Engineer: Which surface of the target does the binder cover?

Analyst: A stretch of strands and neighboring loops, plus the edge of a helix, on the PDZ domain of bovine harmonin. All structures and binding effects here are computed, not measured.

Engineer: The target is: DVRLLRVKKEGALDLALEGGVDSPIGKVVVSAVYEGGAAERHGGIVKGDEIMAINGKIVTDYTLAEAEAALQKAWNQGDWIDLVV

The starting nanobody is: QVQLQESGGGLVQPGGSLRLSCIASGRTSSIAMGGWFRQVPGKERTFVSGIILDSNSTYYVNSVKGRFTISRDRAKNTVYLQMNSLKPEDTAVYYCAAGIDGDRKTYWGQGTQVTVSS

Predicted complex (target, then binder):
Amino acid sequence: DVRLLRVKKEGALDLALEGGVDSPIGKVVVSAVYEGGAAERHGGIVKGDEIMAINGKIVTDYTLAEAEAALQKAWNQGDWIDLVV
Amino acid sequence: QVQLQESGGGLVQPGGSLRLSCIASGRTSSIAMGGWFRQVPGKERTFVSGIILDSNSTYYVNSVKGRFTISRDRAKNTVYLQMNSLKPEDTAVYYCAAGIDGDRKTYWGQGTQVTVSS
């Protein structure tokens, strides 16, 4: 089930990723949505979701490290983060 | 809350072009993201292209990059997908989608059929 989500910046994002293009999973997926964080408060993202784009950048061919860097960069910009999952 | 209506689909020969439109109505001021997805029968809906409306940032999956262009007309609350150099592999039902600021829900149109065949 694909979604277009805007997550408002309220404290920490608290969204963990796993996988990556070089992993057995082969895609970037959410490994956890931590309690009390902005991702949990939004409510539209859950463990197991594939992340396809972050702030308009396609991440489907990213390593985990590249995806984590993109997420942190996006979170450090502006008042929100835009995801395609 | 938000209603989406696609148009512009049809039958076209390989190498041809189509322009899809997605008109939004209702609480359109809250729309933060627009996008196009497509679905071939028997397969999952897949992402094609997206636009972040406040920055006009556009992005595309590799299979359509260079051939498809997403854009929007702010005054008409319309998002477009210009599809050039169409291939039989582009045959699908195309859906527009909207992501809403502050809402976990994604809004969808009804879909418009695009068929590329000789």

Numbering is sequential along each chain. Changes are always in the binder, and the residues they contact are the target's.

First comes Met33Ile/Gly99Val/Thr106Asn. Met33 in CDR1 touches Leu4, Leu5 and Asp82. In CDR3, Gly99 grazes Leu4, while Thr106 contacts Arg3 and hydrogen-bonds to Leu4's backbone. What happens to binding?

Analyst: It is predicted to weaken sharply, with no reliable binding arrangement. Isoleucine and valine branch near the backbone and may fit poorly.

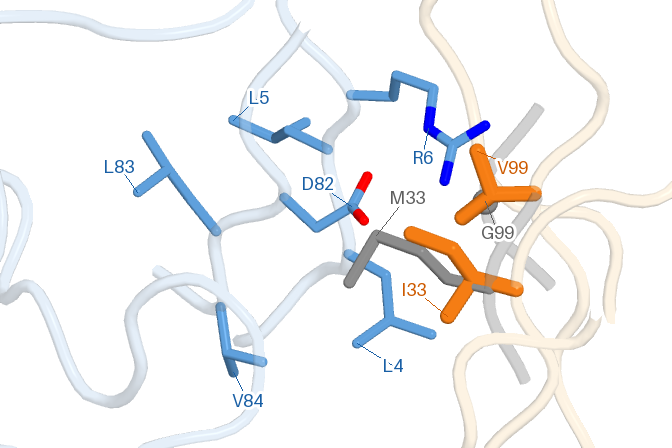
Met33Ile and Gly99Val near target Leu4, Leu5 and Asp82, with old side chains gray, new ones orange and target residues blue. Only one of the repeated predictions is pictured each time, with dashes for its possible hydrogen bonds; the text goes by what most predictions agree on, which may be fewer bonds.

Engineer: Is Met33Thr/Gly34Leu/Asp54Phe predicted to bind more strongly? Besides Met33, it replaces Gly34, which brushes Leu4, and CDR2's Asp54, which salt-bridges Arg6.

Analyst: No, far more weakly, and its placement is uncertain. Lost charge pairing or crowding at 34 could contribute.

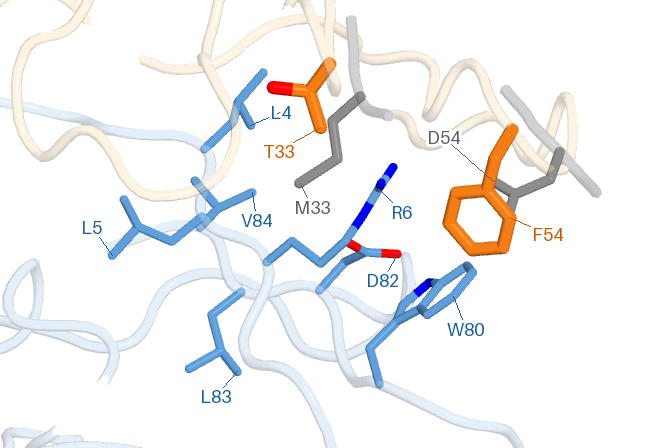
Met33Thr and Asp54Phe near target Leu4, Arg6 and Asp82.

Engineer: Would Ile52Arg/Ser57Asn in CDR2 help or hurt? Ile52 rests against Asn55, and Ser57 has no lasting contact.

Analyst: Hurt badly, by prediction. No dependable complex emerges to show why.

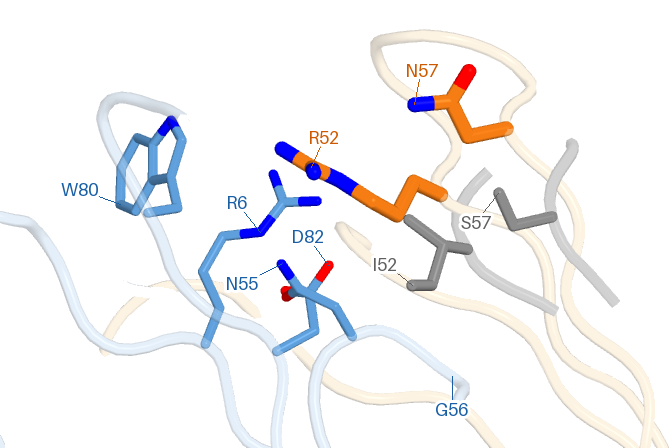
Ile52Arg and Ser57Asn near target Asn55, Gly56 and Asp82.

Engineer: Is Ser57Asn/Asp101Leu likely to make the binder stickier? Asp101 in CDR3 lies against Arg6.

Analyst: Yes, likely stickier, and it becomes the current lead. Leu101 contacts Arg6, Lys8 and Trp80, Asn57 brushes Asn55 and Gly56, and binder Gly102 gains a backbone hydrogen bond with Arg6. Leucine plausibly suits the indole ring and the hydrocarbon stems of those basic residues, though neither change is isolated.

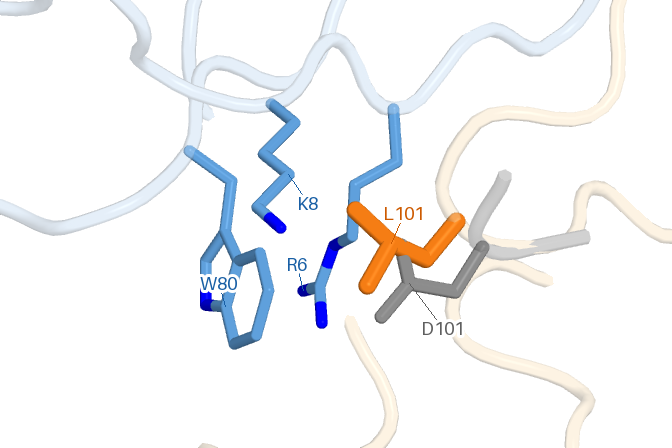
Asp101Leu near target Arg6, Lys8 and Trp80.

Engineer: Is Met33Gln/Leu101Asp/Asp103Glu predicted to be the better binder? Met33 now also touches Arg6, Leu101 holds those three contacts, and CDR3's Asp103 skims Leu5 and His42.

Analyst: No, predicted worse. Gln33 hydrogen-bonds to the backbones of Leu5 and Leu83, and Asp101 salt-bridges Arg6. But packing against Lys8, Trp80 and Met52 disappears, which may outweigh those gains.

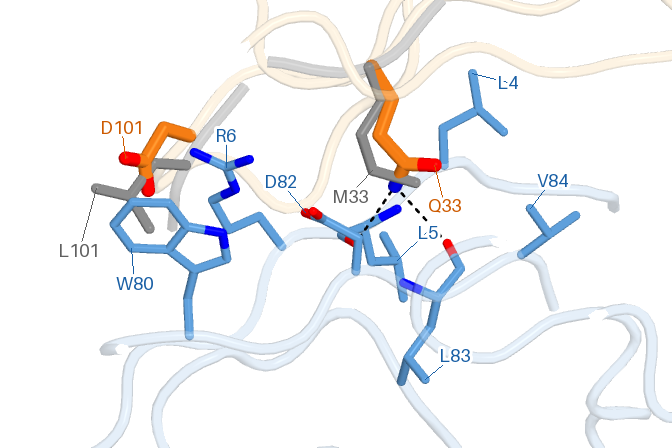
Met33Gln and Leu101Asp near target Leu5, Arg6 and Leu83.

Engineer: What happens with Gly35Arg/Ile52Val/Leu101Met? Gly35 in CDR1 grazes Leu4, Ile52 meets Asn55, and Leu101 covers Arg6, Lys8 and Trp80.

Analyst: Predicted binding falls steeply, without a trustworthy pose. Position 35 may lack room for arginine.

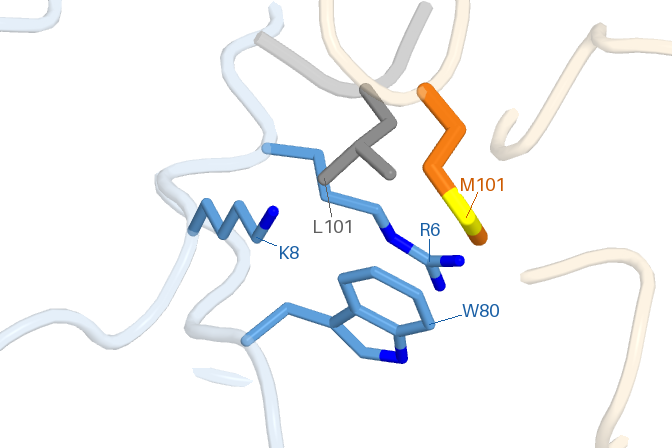
Leu101Met overlaid on the earlier pose, near target Arg6, Lys8 and Trp80.

Engineer: Is Ile52Ala/Tyr59Leu/Gly102Leu predicted to bind more strongly? Alongside Ile52, it replaces CDR2's Tyr59, spanning Ala53, Gly56, Ile58 and Val84, and Gly102, backbone-bonded to Arg6.

Analyst: No, much more weakly, with no clear docking. Leucine may cover that nonpolar patch less well than a ring, or restrict the loop at 102.

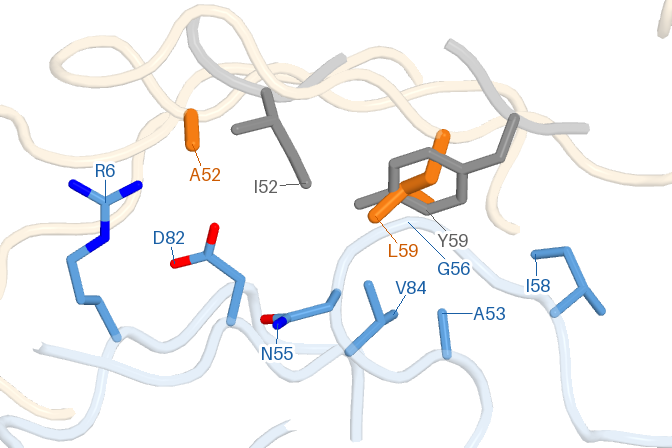
Tyr59Leu and Ile52Ala near target Ala53, Asn55, Ile58 and Val84.

Engineer: Would Met33Arg/Ile100Thr/Asp103Gln help or hurt? Met33 lies along Leu4 through Arg6, CDR3's Ile100 brushes Arg6, and Asp103 skims Leu5 and His42.

Analyst: Hurt considerably, the predictions say, leaving the pose unresolved. Adding positive charge near target Arg6 could be unfavorable.

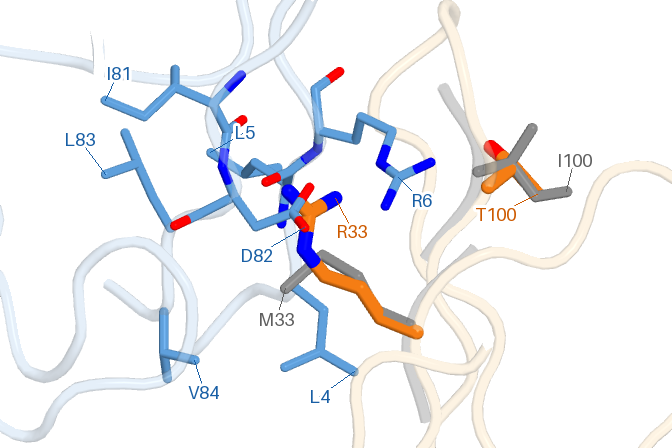
Met33Arg and Ile100Thr overlaid on the earlier pose, near target Leu4, Arg6 and Asp82.

Engineer: Is Ala32Ser/Gly34Leu/Asp54Pro likely to be stickier? Ala32 in CDR1 touches Arg6, Gly34 grazes Leu4, and Asp54 pairs with Arg6.

Analyst: No, likely far less sticky, with no convincing complex. Again leucine at 34 accompanies loss of Asp54, so their effects can't be separated.

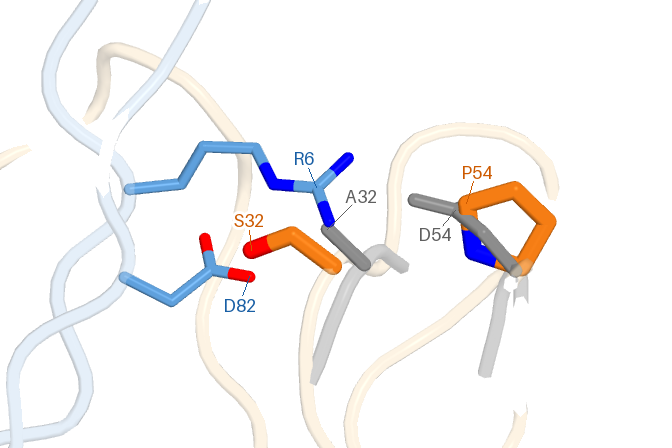
Ala32Ser and Asp54Pro overlaid on the earlier pose, near target Arg6 and Asp82.

Engineer: Is Gly35Val/Ile100Val/Gly102His predicted to be better? Gly35 and Ile100 lightly touch Leu4 and Arg6 respectively, and Gly102 bonds to Arg6's backbone.

Analyst: No, predicted far worse, and it can't be placed reliably. These glycines may provide necessary space or flexibility.

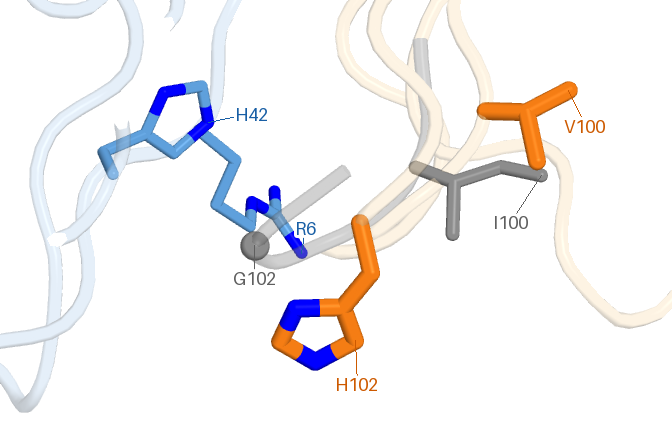
Gly102His and Ile100Val near target Arg6 and His42.

Engineer: What happens with Ile52Val/Ala98Ser/Leu101Phe? Ile52 meets Asn55, CDR3's Ala98 brushes Leu4, and Leu101 reaches Arg6, Lys8 and Trp80.

Analyst: Computed binding drops heavily, with no settled pose. Phenylalanine might be too bulky, but valine at 52 is also a repeat suspect.

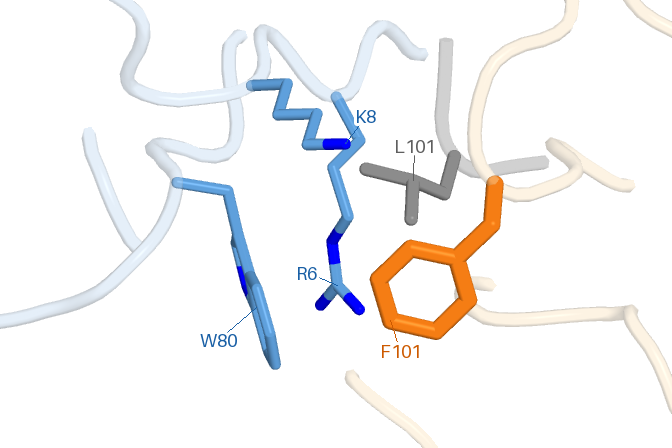
Leu101Phe near target Arg6, Lys8 and Trp80.

Engineer: Is Met33Gln/Gly99Leu/Leu101Asp predicted to bind more strongly? Met33 contacts Leu4 through Arg6 and Asp82, Gly99 grazes Leu4, and Leu101 is unchanged beside Trp80.

Analyst: Yes, it appears stronger and becomes the current lead. Leu99 lies against Leu4, Leu5 and Arg6, Gln33 hydrogen-bonds to Asp82 and Leu5's backbone, and Asp101 salt-bridges Arg6. Binder Gly102 loses its backbone bond, while binder Arg104 gains one to His42. The weaker candidate with Gln33 and Asp101 had Asp103Glu instead of Gly99Leu, which suggests, without proving, that filling the space at 99 matters.

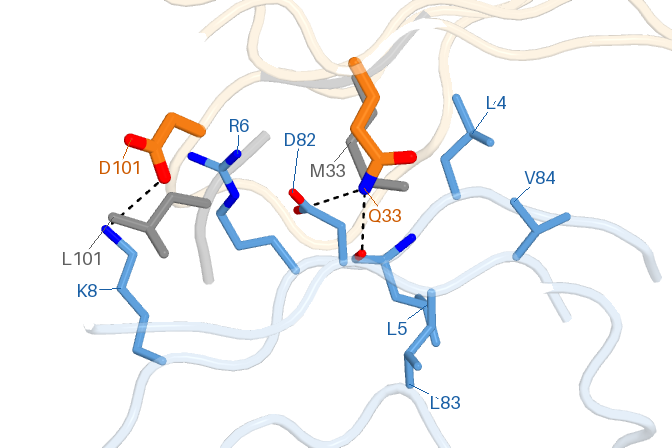
Met33Gln and Leu101Asp near target Leu5, Arg6 and Asp82.

Engineer: Would Ile52Arg/Thr106Asn help or hurt? Ile52 now touches Asn55 and Asp82, while Thr106 contacts Arg3 and bonds to Leu4's backbone.

Analyst: It is expected to hurt greatly. No credible pose offers an explanation.

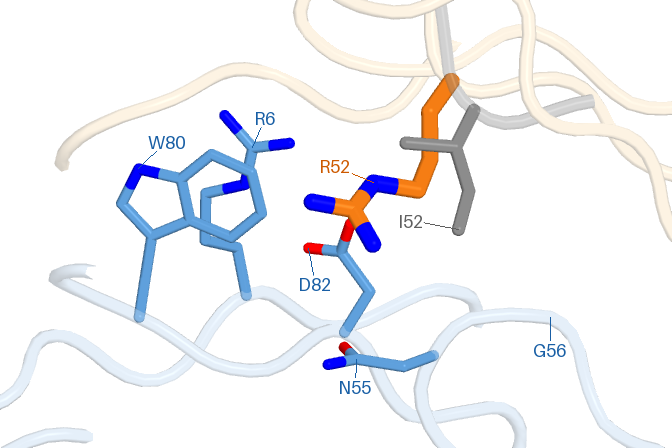
Ile52Arg near target Asn55 and Asp82.

Engineer: Is Gln33Ile/Asn56Asp/Thr106Val likely to be stickier? Gln33 hydrogen-bonds to Leu5 and Asp82, Thr106 to Leu4, and CDR2's Asn56 has no regular partner.

Analyst: No, likely much less sticky, with its position undetermined. Valine lacks a polar group for 106, and isoleucine may be the wrong shape for 33.

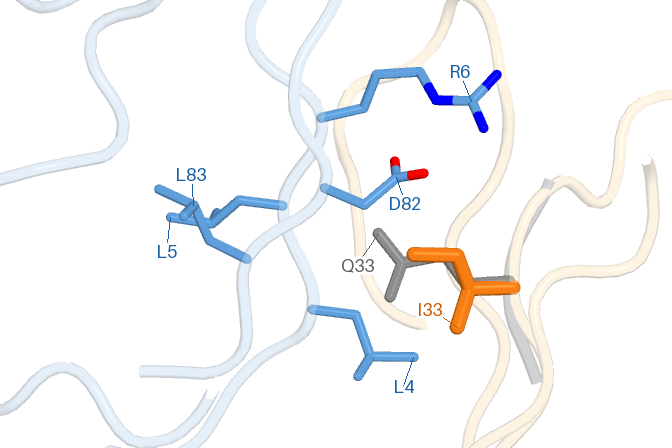
Gln33Ile overlaid on the earlier pose, near target Leu4, Leu5 and Asp82.

Engineer: Is Ile52Arg/Leu53Trp/Thr106Asn predicted to be better? It revisits Ile52 by Asn55 and Asp82 and Thr106 by Arg3 and Leu4, adding CDR2's Leu53, which has no consistent contact.

Analyst: No, predicted comparable, so the current lead stays. Arg52 salt-bridges Asp82 and hydrogen-bonds to Asn55, and Asn106 keeps the backbone bond. Losing binder Asp54's salt bridge may offset the gain. Trp53 makes no lasting contact, so why this fares far better than Ile52Arg/Thr106Asn alone is unexplained.

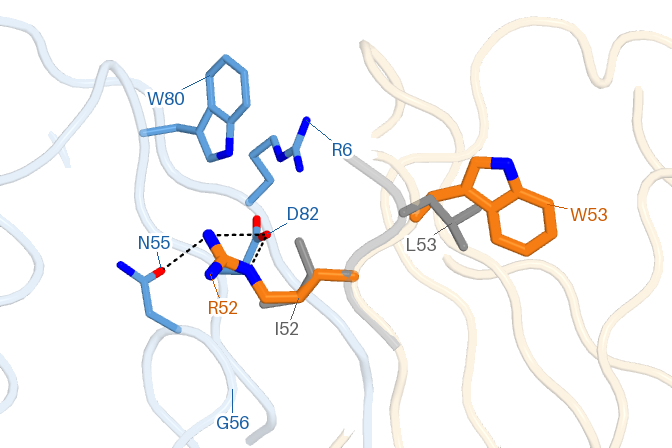
Ile52Arg and Leu53Trp near target Arg6, Asn55 and Asp82.

Engineer: What happens with Gly34Ala/Ile52Arg? Gly34 now has no stable contact, and Ile52 touches Asn55 and Asp82.

Analyst: Nothing really; predicted binding is roughly unchanged. Ala34 brushes Leu4, and Arg52 pairs with Asp82 and bonds to Asn55's backbone. Shedding water from those charges may cancel the benefit.

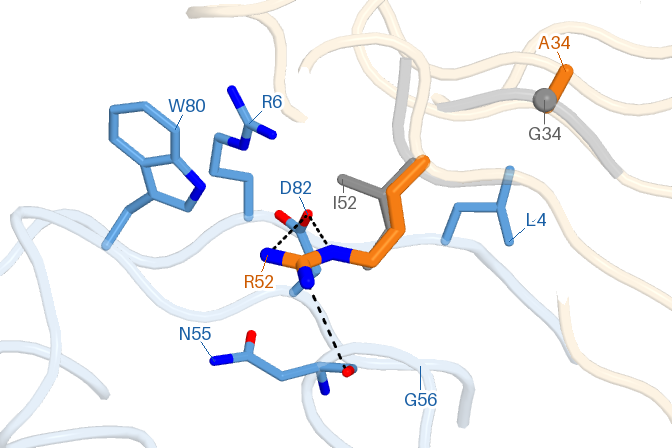
Ile52Arg and Gly34Ala near target Leu4, Asn55 and Asp82.

Engineer: Is Ile52Arg/Thr58Ser predicted to bind more strongly? Ile52 has the same two partners, and CDR2's Thr58 has no steady one.

Analyst: No, it appears comparable. Arg52 again salt-bridges Asp82, and Ser58 stays uninvolved. That bridge seems to bring no net advantage.

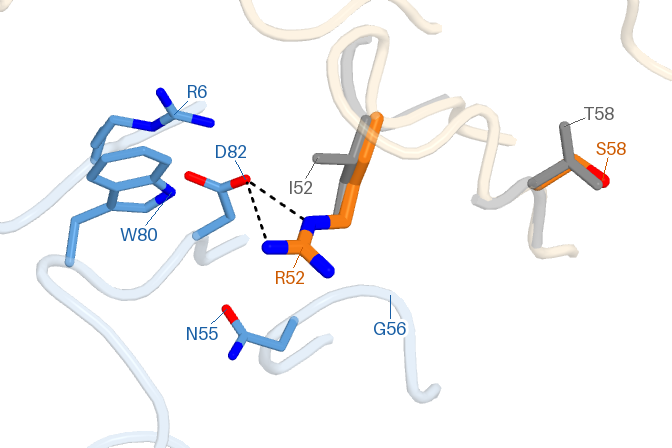
Ile52Arg and Thr58Ser near target Asn55 and Asp82.

Engineer: Would Gln33Leu/Gly34Ala/Thr106Asn help or hurt? Gln33 contacts Leu4 and bonds to Leu5 and Asp82, Gly34 lacks a partner, and Thr106 bonds to Leu4.

Analyst: Help, according to the prediction, making it the current lead. Leu33 rests on Leu4 and Asp82 without glutamine's hydrogen bonds, Ala34 grazes Leu4, and Asn106 preserves threonine's contacts. Nonpolar cover for target Leu4 may explain the gain, though no single change can take credit.

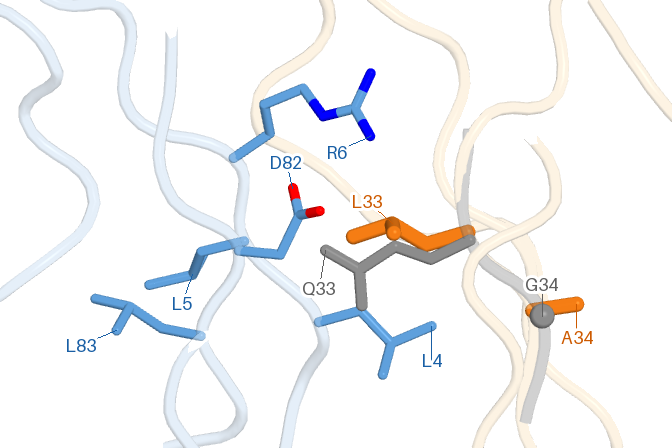
Gln33Leu and Gly34Ala near target Leu4, Leu5 and Asp82.

Engineer: Is Ala34Pro/Asn106Arg likely to be stickier? Ala34 brushes Leu4, while Asn106 touches Arg3 and bonds to Leu4's backbone.

Analyst: No, likely far less sticky, with no dependable pose. Proline could distort the binder's backbone, and arginine could repel target Arg3.

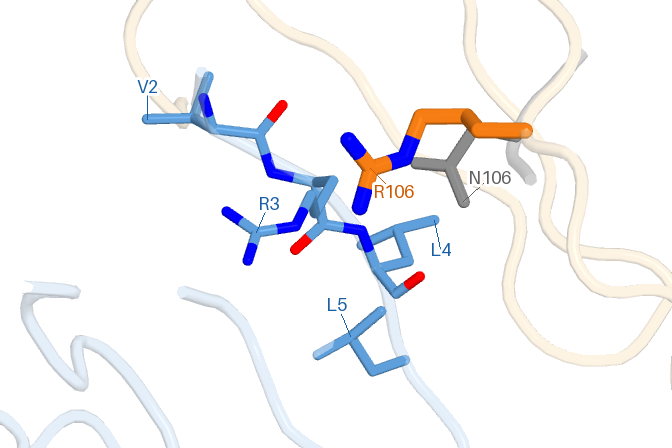
Asn106Arg overlaid on the earlier pose, near target Val2, Arg3 and Leu4.

Engineer: Which design comes out best?

Analyst: The one carrying Met33Leu/Gly34Ala/Ser57Asn/Gly99Leu/Thr106Asn, with Asp101 restored. It is predicted to bind far better than the start, with a confidently modelled interface.

Its sequence is: QVQLQESGGGLVQPGGSLRLSCIASGRTSSIALAGWFRQVPGKERTFVSGIILDSNNTYYVNSVKGRFTISRDRAKNTVYLQMNSLKPEDTAVYYCAALIDGDRKNYWGQGTQVTVSS

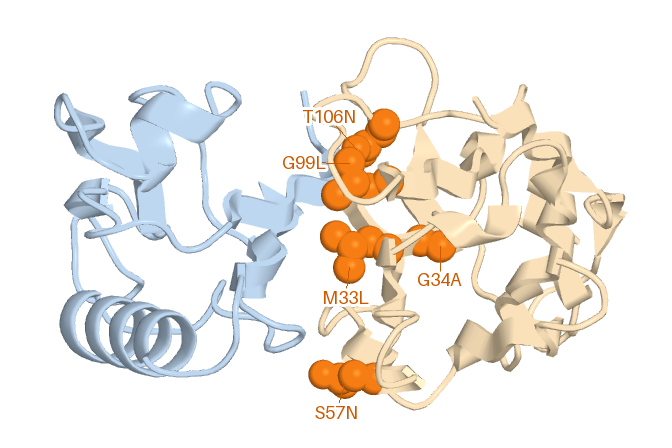
The final complex, with target pale blue, binder pale orange and changed side chains as orange spheres.

Engineer: So what does this target want from a binder?

Analyst: The predictions favor nonpolar cover around target Leu4, from binder Leu33, Phe37 and Leu99, plus a compact polar residue at 106 bonding to its backbone. Binder Phe47 and Tyr59 supply aromatic rings over target Ile58 and Val84. Binder Asp54 and Asp101 pair with target Arg6, while binder Arg104 holds target His42's backbone.

They disfavor isoleucine, threonine or arginine at binder 33, anything beyond alanine at 34, replacing Gly35 or Gly102, shrinking Ile52, and valine or arginine at 106. Arginine at 52 is neutral at best. All these cautions come from combined changes, so each is an inference.